Q: What is the target?

A: A MaoC family dehydratase from a Chloroflexota bacterium.

Q: Its sequence is: MVDPAHKGKTFDPITYTFDRNKRDEFLIAIGESSPAYLQEGAPLPPTIITVVSFWGGEGLESALQQIGVDIWSVLHAEQEYEFHEPFYVGDTITGRTHVADIYERKGRSGELTFVIFETAFANQHGSPVVTGRSTIVVRGG

The starting nanobody, numbered sequentially along its chain, is: DVQLVESGGGLVQPGGSLRLSCAASESLFRFNAMAWYRQGPGEQRELVAVIYLGGRTKYADSVKGRFTISRDNAKNMVYLLMSNLRPEDTAVYYCNRLLRGPWGQGTQVTVSS

Modelled complex:
């Protein structure tokens, strides 16, 4: 059972500076062939924010442990992004994550707990560039 | 858009070994922790093993010491080496990024004498 008192809990911020090499690596990985993103002054494709997500590293497990969730009890997760201001090669992006909500619903196999993580990504000037929302569904209790 | 192809399953006797392979699209693979799951008859899909971008691995208690997950970042491949197989390991095995869909067709592993 996830303690609802964790609502509002914050985690250590993450910071990443995007460079041309990372831009190029990402464009190749998603199969983007348009030269538009390579023009001087062009914004980064907003979905590049996935590079700084904690889904690839151990940050997700750490966040789950801090709220008493064993990764083996997670049934599935979803990730959503809202894009705001554009960001560019050379920008340093800081992501600040908090537990936005914890709630329960009855499911087919018993009670499900939903944990919502929300990450506010901002550039070096404090301007919002992306809001990420991770929905984690945890088996009963 | 997102593509996952599991292979390497089959019929094997108890105590036997199999190596499962998963080809993933680069966009799914490159920036995510990868995992193997399995679903037995009438059961929910369960997480079996995880490999993070940095190479650290984790295993469900039921498979520790018998299964090894690995990844080849150059080929966008994930593997599951299964040894000392037991009848209860019988399931459809799926790979994916950690905790998220969509799902491939999976590969059937059947352990029986």
């Amino acid at each position: 059972m996830v303690d609802p008192a964790h609502k509002g809990k914050t985690f250590d911020p993450i910071t990443y500076t995007f460079d041309r090499n990372k831009r190029d690596e990402f464009l190749i990985a998603i199969g983007e062939s348009s030269p538009a993103y390579l023009q001087e002054g062009a914004p980064l494709p907003p979905t590049i924010i996935t590079v700084v997500s904690f889904w690839g590293g151990e940050g997700l497990e750490s966040a789950l442990q801090q709220i008493g969730v064993d990764i083996w009890s997670v049934l599935h997760a979803e990730q959503e992004y809202e894009f705001h201001e554009p960001f560019y090669v050379g920008d340093t992006i800081t992501g600040r994550t908090h537990v936005a909500d914890i709630y329960e619903r009855k499911g087919r196999s018993g009670e499900l707990t939903f944990v919502i993580f929300e990450t506010a990504f901002a550039n070096q000037h404090g301007s919002p560039v992306v809001t990420g929302r991770s929905t984690i569904v945890v088996r009963g209790g | 858009d997102v593509q996952l192809v599991e292979s390497g399953g089959g019929l094997v006797q108890p105590g036997g070994s199999l190596r499962l392979s998963c080809a993933a699209s680069e966009s799914l693979f490159r920036f995510n922790a990868m995992a193997w799951y399995r679903q037995g008859p009438g059961e929910q899909r369960e997480l079996v093993a995880v490999i993070y971008l940095g190479g650290r691995t984790k295993y469900a208690d039921s498979v520790k010491g018998r299964f090894t997950i690995s990844r080849d970042n150059a080929k966008n491949m994930v593997y599951l080496l299964m040894s000392n197989l037991r009848p209860e390991d019988t399931a459809v095995y799926y790979c994916n990024r950690l905790l998220r869909g969509p799902w491939g067709q999976g590969t059937q592993v059947t352990v029986s004498s």

Where do they meet?

A: The site spans several target helices, a loop around Trp55 and a strand around Ala77, mixing hydrophobic patches with glutamates. Every structure and change in binding described here is computed rather than measured. Each variant is compared with its parent, the best design so far.

Q: Does F31V do anything to predicted binding?

A: Yes, it weakens it. In the parent, Phe31 of CDR1 rests against target Phe26 and Val51. The variant has no reliable pose, but valine is probably too short to replace the ring.

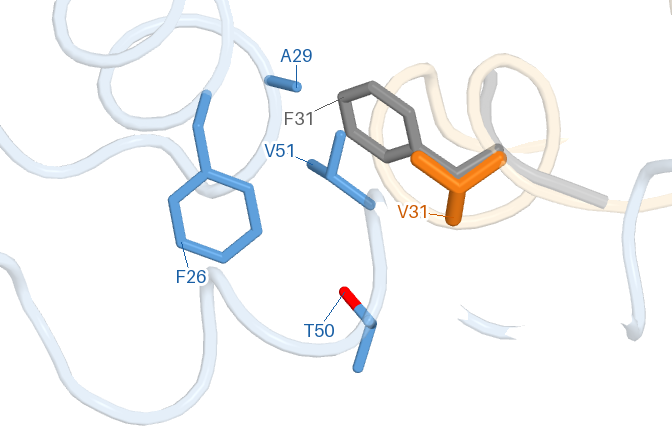
F31V overlaid on the parent's pose near target Phe26 and Val51, with the old side chain gray, the new orange and target residues blue. Dashes in these pictures mark polar contacts in a single prediction; the text counts only contacts that most of the models share.

Q: True or false: the R30Y, V50L, L98V variant is predicted to bind less tightly than the parent.

A: True, much less tightly. The parent's Arg30 forms a salt bridge with target Glu25, Val50 grazes target Trp72, and Leu98 meets target Ile71. Losing the charge or shortening the leucine could hurt, but the edits are not separated and the new contacts are uncertain.

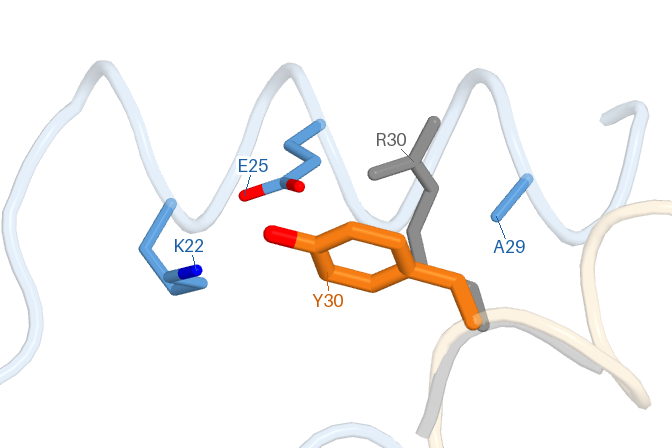
R30Y overlaid on the parent's pose near target Lys22, Glu25 and Ala29.

Q: Rank L99R against the parent: which is predicted to bind more strongly?

A: The parent, by far. Leu99 in CDR3 lies against target Trp55 and Val74, with a backbone hydrogen bond to target Ala77. Arginine's placement is unresolved, but burying a charge in these hydrophobic surroundings would likely be costly.

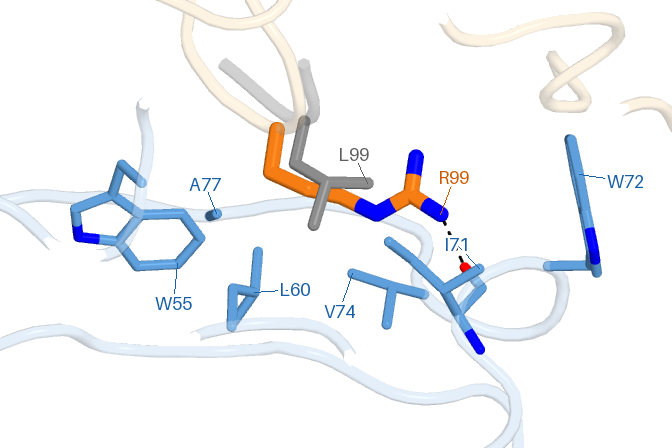
L99R among target Trp55, Val74 and Ala77.

Q: Which direction does modelled binding move with S27G?

A: Nowhere; it stays about flat, so the parent is kept. Ser27 in CDR1 only brushes target Ala29. Glycine makes a backbone hydrogen bond to that residue, a gain perhaps offset by its greater flexibility.

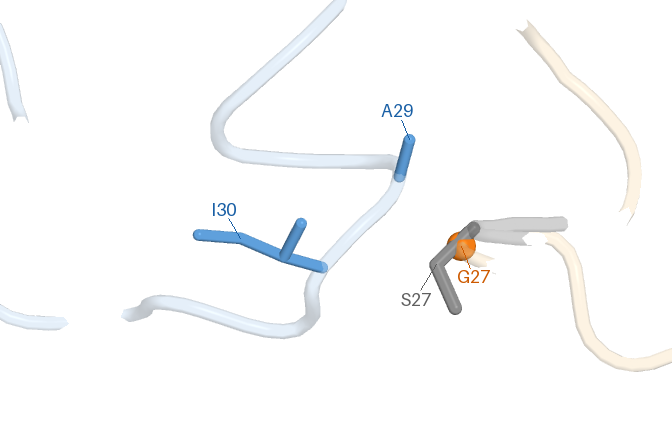
S27G beside target Ala29 and Ile30.

Q: What is the expected affinity change for Y52E, L53V and Y59F?

A: A large decrease. In the parent's CDR2, Tyr52 hydrogen-bonds to target Glu61 and touches target Glu58, Leu53 pairs backbones with target Gly56, and Tyr59 skims target Trp72. Placing glutamate beside other glutamates may cause repulsion, though no dependable pose singles out that edit.

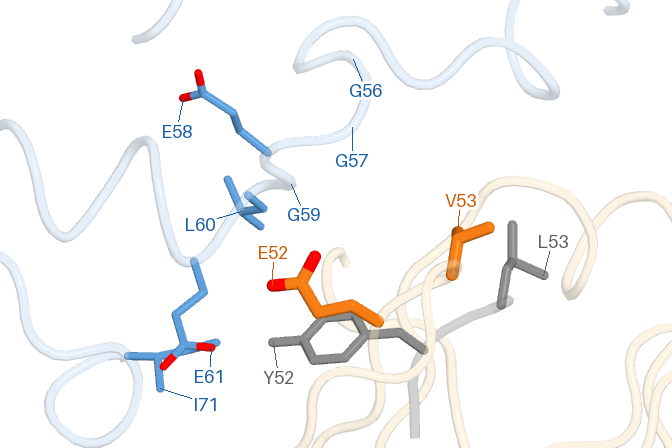
Y52E and L53V near target Gly56, Glu58 and Glu61.

Q: Does L99T affect predicted binding at all?

A: Yes, it weakens it greatly. The new contacts are unclear, but threonine is shorter and more polar than leucine, and probably covers target Trp55 and Val74 poorly.

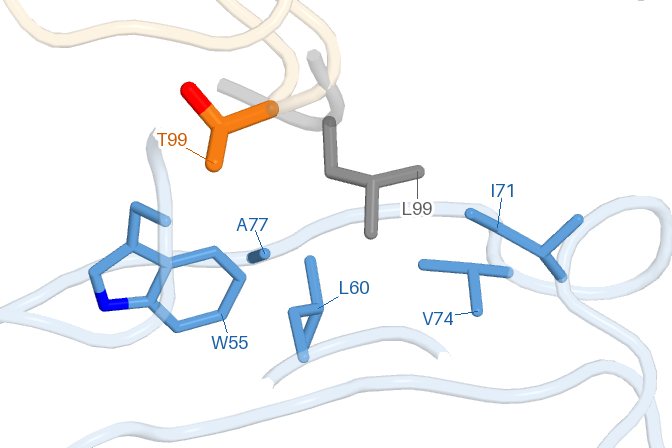
L99T near target Trp55, Val74 and Ala77.

Q: True or false: S27P, L98D and L99I together loosen modelled binding.

A: True, by a wide margin. Proline constrains CDR1, aspartate puts a charge where the binder's Leu98 meets target Ile71, and isoleucine reshapes the side chain facing target Val74. Without a trustworthy pose, any of them could be responsible.

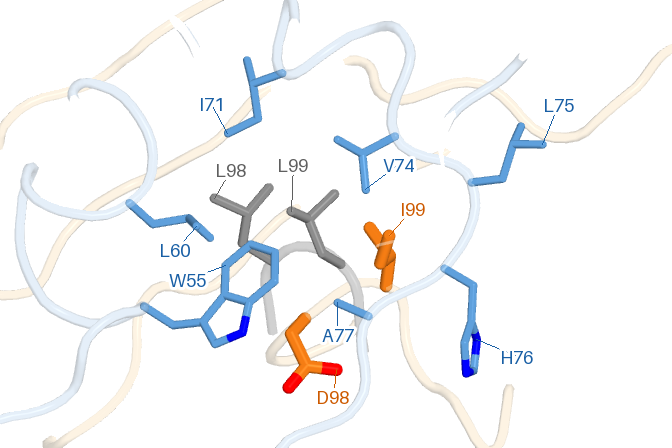
L99I and L98D near target Trp55, Ile71 and Val74.

Q: Which ranks higher in predicted binding, E26Y or the parent?

A: The parent. Its Glu26, in CDR1, leans on target Ala29. The variant cannot be placed with confidence, and that modest contact does not explain the loss.

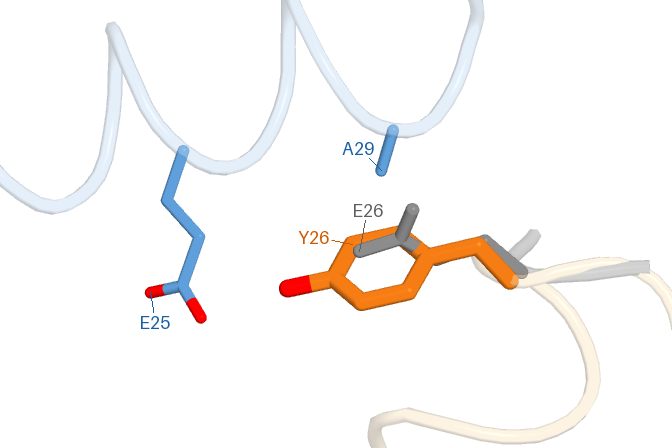
E26Y beside target Glu25 and Ala29.

Q: Which way does computed binding move with S27M, L53F and R100K?

A: Downward. The first two edits add bulk near target Ala29 and Gly56, while lysine replaces the CDR3 arginine lying against target Trp55 and Ala77. Crowding or lost packing is plausible, but the variant's geometry is uncertain.

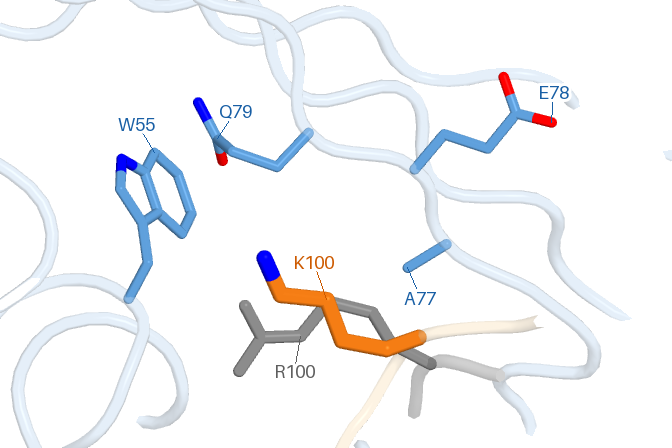
R100K near target Trp55, Ala77 and Glu78.

Q: What affinity change is expected for L99S?

A: A large decrease. No clear pose emerges, but small, polar serine presumably leaves a gap against target Trp55 and Val74. It could still offer target Ala77 a backbone hydrogen bond, which suggests that the side chain itself matters.

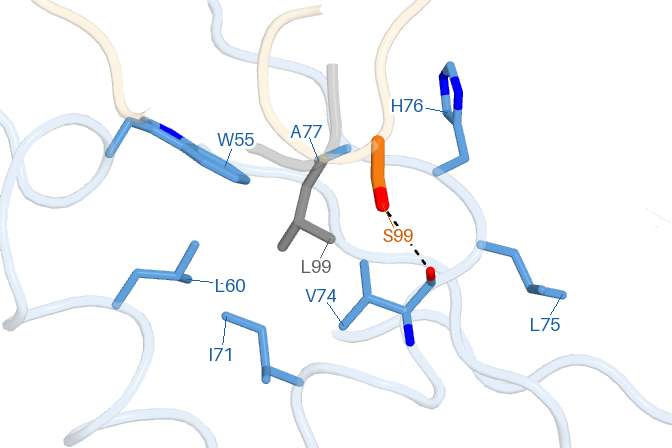
L99S among target Trp55, Val74 and Ala77.

Q: Do S27N, F31W and R100K do anything to predicted binding?

A: Yes, they weaken it. Tryptophan stays aromatic but may be too large for the binder's spot against target Phe26 and Val51. With the pose unsettled, asparagine near target Ala29 and lysine near target Ala77 are also suspects.

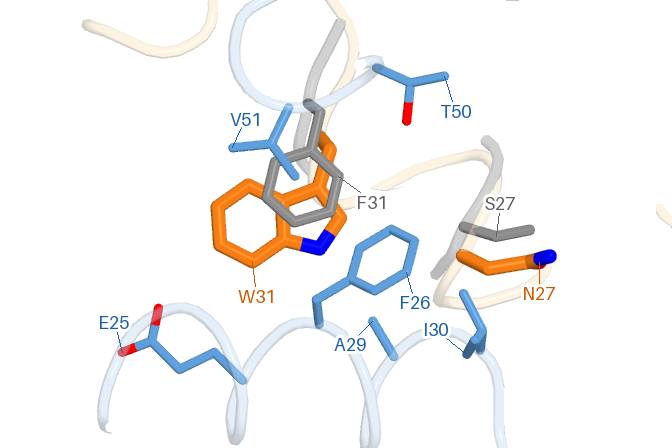
F31W and S27N near target Phe26, Ala29 and Val51.

Q: True or false: the R30K, R56Y, R100M variant has lower predicted affinity than the parent.

A: True. The parent's Arg56, in CDR2, forms salt bridges with target Glu58 and Glu61, which tyrosine cannot do. Lysine retains the charge facing target Glu25, while methionine removes one from CDR3. Lost charge pairing is a reasonable guess, though the new contacts are unknown.

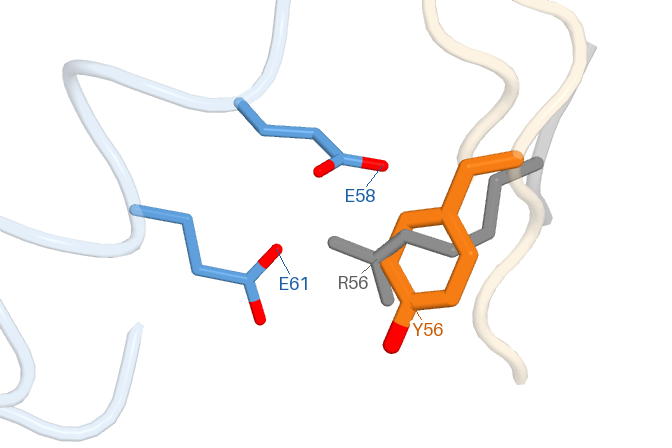
R56Y beside target Glu58 and Glu61.

Q: Rank L99F against the parent: which is modelled to bind more strongly?

A: The variant appears far stronger, and becomes the parent. Phe99 keeps leucine's contacts and reaches further, to target Leu60, Leu64 and Ile71, although the binder's Leu98 loses its contact with target Ile71. The ring seems to fill a hydrophobic pocket that leucine only partly occupies, consistent with the poor showing of arginine, threonine and serine.

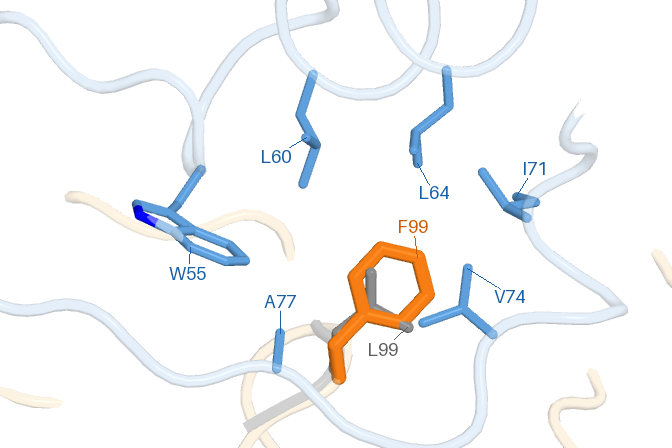
L99F among target Trp55, Leu60, Leu64, Ile71 and Val74.

Q: Which direction does predicted binding move with N32V, A33Q and Y59W?

A: Downward. The parent's Ala33 makes a backbone hydrogen bond to target Trp55, whereas Gln33 merely grazes target Phe54 and Gly57. Binder Val32 loses asparagine's light touch on that loop, and Trp59 stays marginal at target Trp72. The backbone bond from binder Leu53 to target Gly56 also disappears, suggesting that the edits together unseat the binder from the loop.

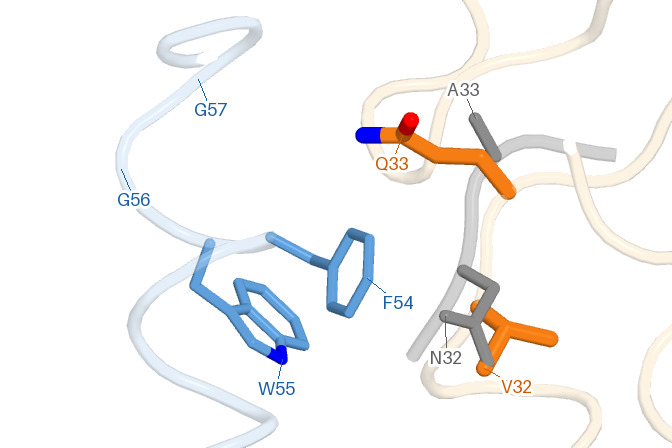
A33Q and N32V along target Phe54 to Gly57.

Q: What is the expected affinity change for S27G, N32Y and L53S?

A: An increase, so all three are carried forward. Binder Gly27 bonds to the backbone of target Ala29, and Tyr32 settles against target Trp55, which asparagine hardly reaches. Binder Ser53 keeps the backbone pairing with target Gly56 and adds a hydrogen bond through its hydroxyl.

Elsewhere, CDR3 gains hydrogen bonds to target His76 and Ala77, though its Phe99 leaves target Trp55. S27G alone is neutral in the earlier parent, so the other edits may matter more, but neither is isolated.

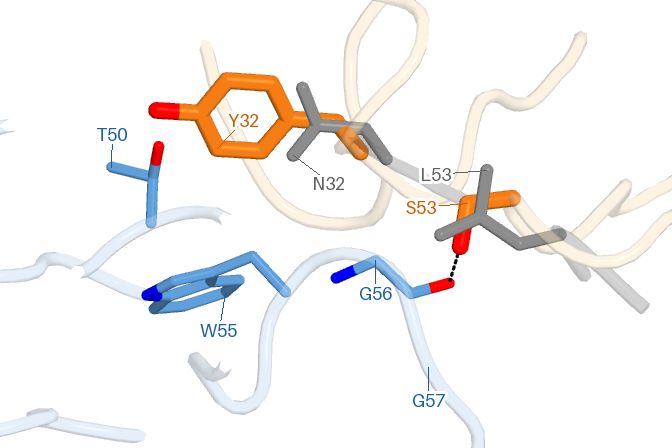
L53S and N32Y near target Trp55, Gly56 and Gly57.

Q: Do G27S, Y52F and S53P change modelled binding at all?

A: Yes, they weaken it. Binder Ser27 still hydrogen-bonds to target Ala29, but Phe52 lacks the hydroxyl that bonds to target Glu61. Proline has neither a backbone NH nor a hydroxyl, and the bonds to target Gly56 vanish, as does the one from binder Ala33 to target Trp55. These polar losses probably add up.

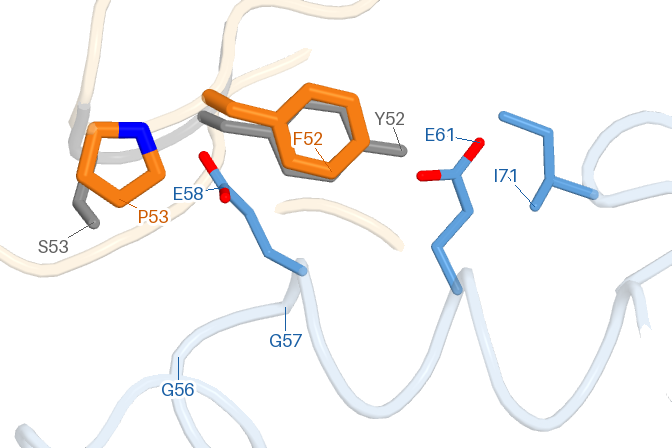
Y52F and S53P near target Gly56, Glu58 and Glu61.

Q: True or false: the G27F, R100I, G101Y variant is predicted to bind less tightly than the parent.

A: True, far less tightly. Binder Phe27 loses the backbone bond to target Ala29, and Ile100 gives up arginine's salt bridge to target Glu78 and hydrogen bond to target Ala77. Binder Tyr101 gains packing against target His76 and Glu78, apparently too little to compensate, especially as CDR1 also loses contacts with target Phe26 and Trp55.

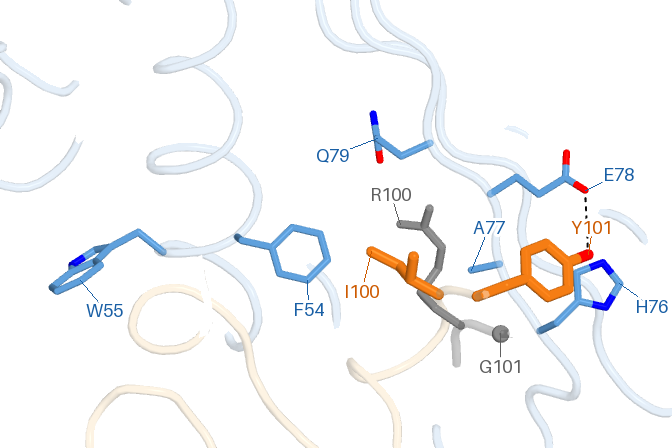
R100I and G101Y near target His76, Ala77 and Glu78.

Q: Which has the stronger predicted binding, the parent or the Y52L, S53T, R56S variant?

A: The parent. Binder Thr53 preserves serine's bonds to target Gly56, but Leu52 cannot hydrogen-bond to target Glu61, and Ser56 replaces a salt bridge to target Glu58 with a hydrogen bond. The binder's Arg100 also loses its salt bridge. Poorer pairing with the target's glutamates is a likely cause.

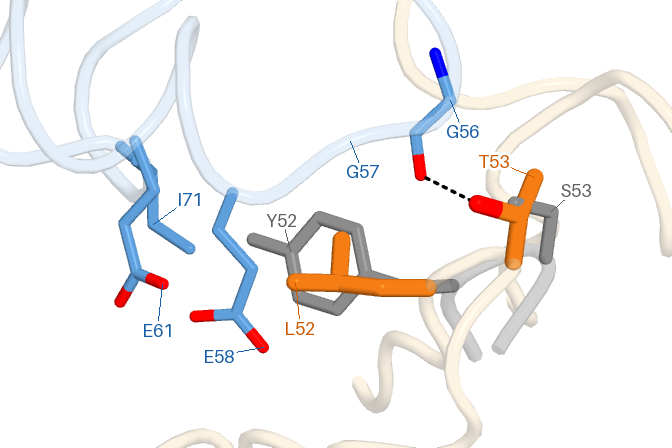
Y52L and S53T near target Gly56, Glu58 and Glu61.

Q: Which design is best overall?

A: The one carrying S27G, N32Y, L53S and L99F, which has a confidently modelled interface and is predicted to bind far better than the start. Its sequence is: DVQLVESGGGLVQPGGSLRLSCAASEGLFRFYAMAWYRQGPGEQRELVAVIYSGGRTKYADSVKGRFTISRDNAKNMVYLLMSNLRPEDTAVYYCNRLFRGPWGQGTQVTVSS

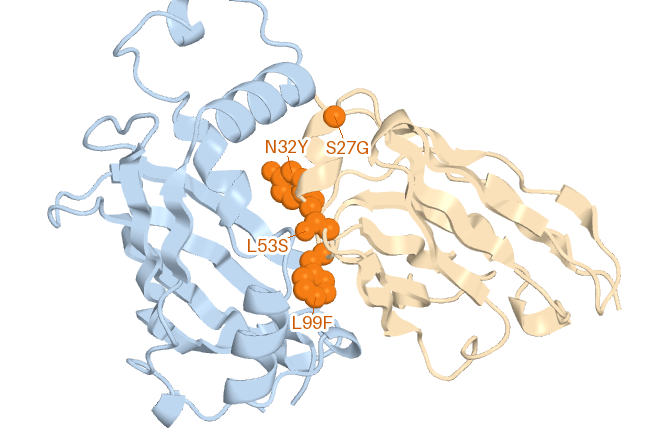
The final complex, with the target pale blue, the binder pale orange and side chains that differ from the start as orange spheres.

Q: What does this target want from a binder?

A: Most clearly, the predictions favor phenylalanine at binder position 99, in the pocket lined by target Leu60, Leu64, Ile71 and Val74. They also favor binder Phe31 against target Phe26 and Val51.

Combined edits give less direct support to an aromatic at binder position 32, a small residue at 33, and serine at 53, all fitting against the target's Trp55 and Gly56. They likewise support the binder's Tyr52 hydroxyl and positively charged Arg56 and Arg100, facing target Glu61, Glu58 and Glu78.

The predictions argue against small polar or charged residues at binder position 99, valine at 31, tyrosine at 26, and edits that sacrifice backbone hydrogen bonds or salt bridges for extra bulk.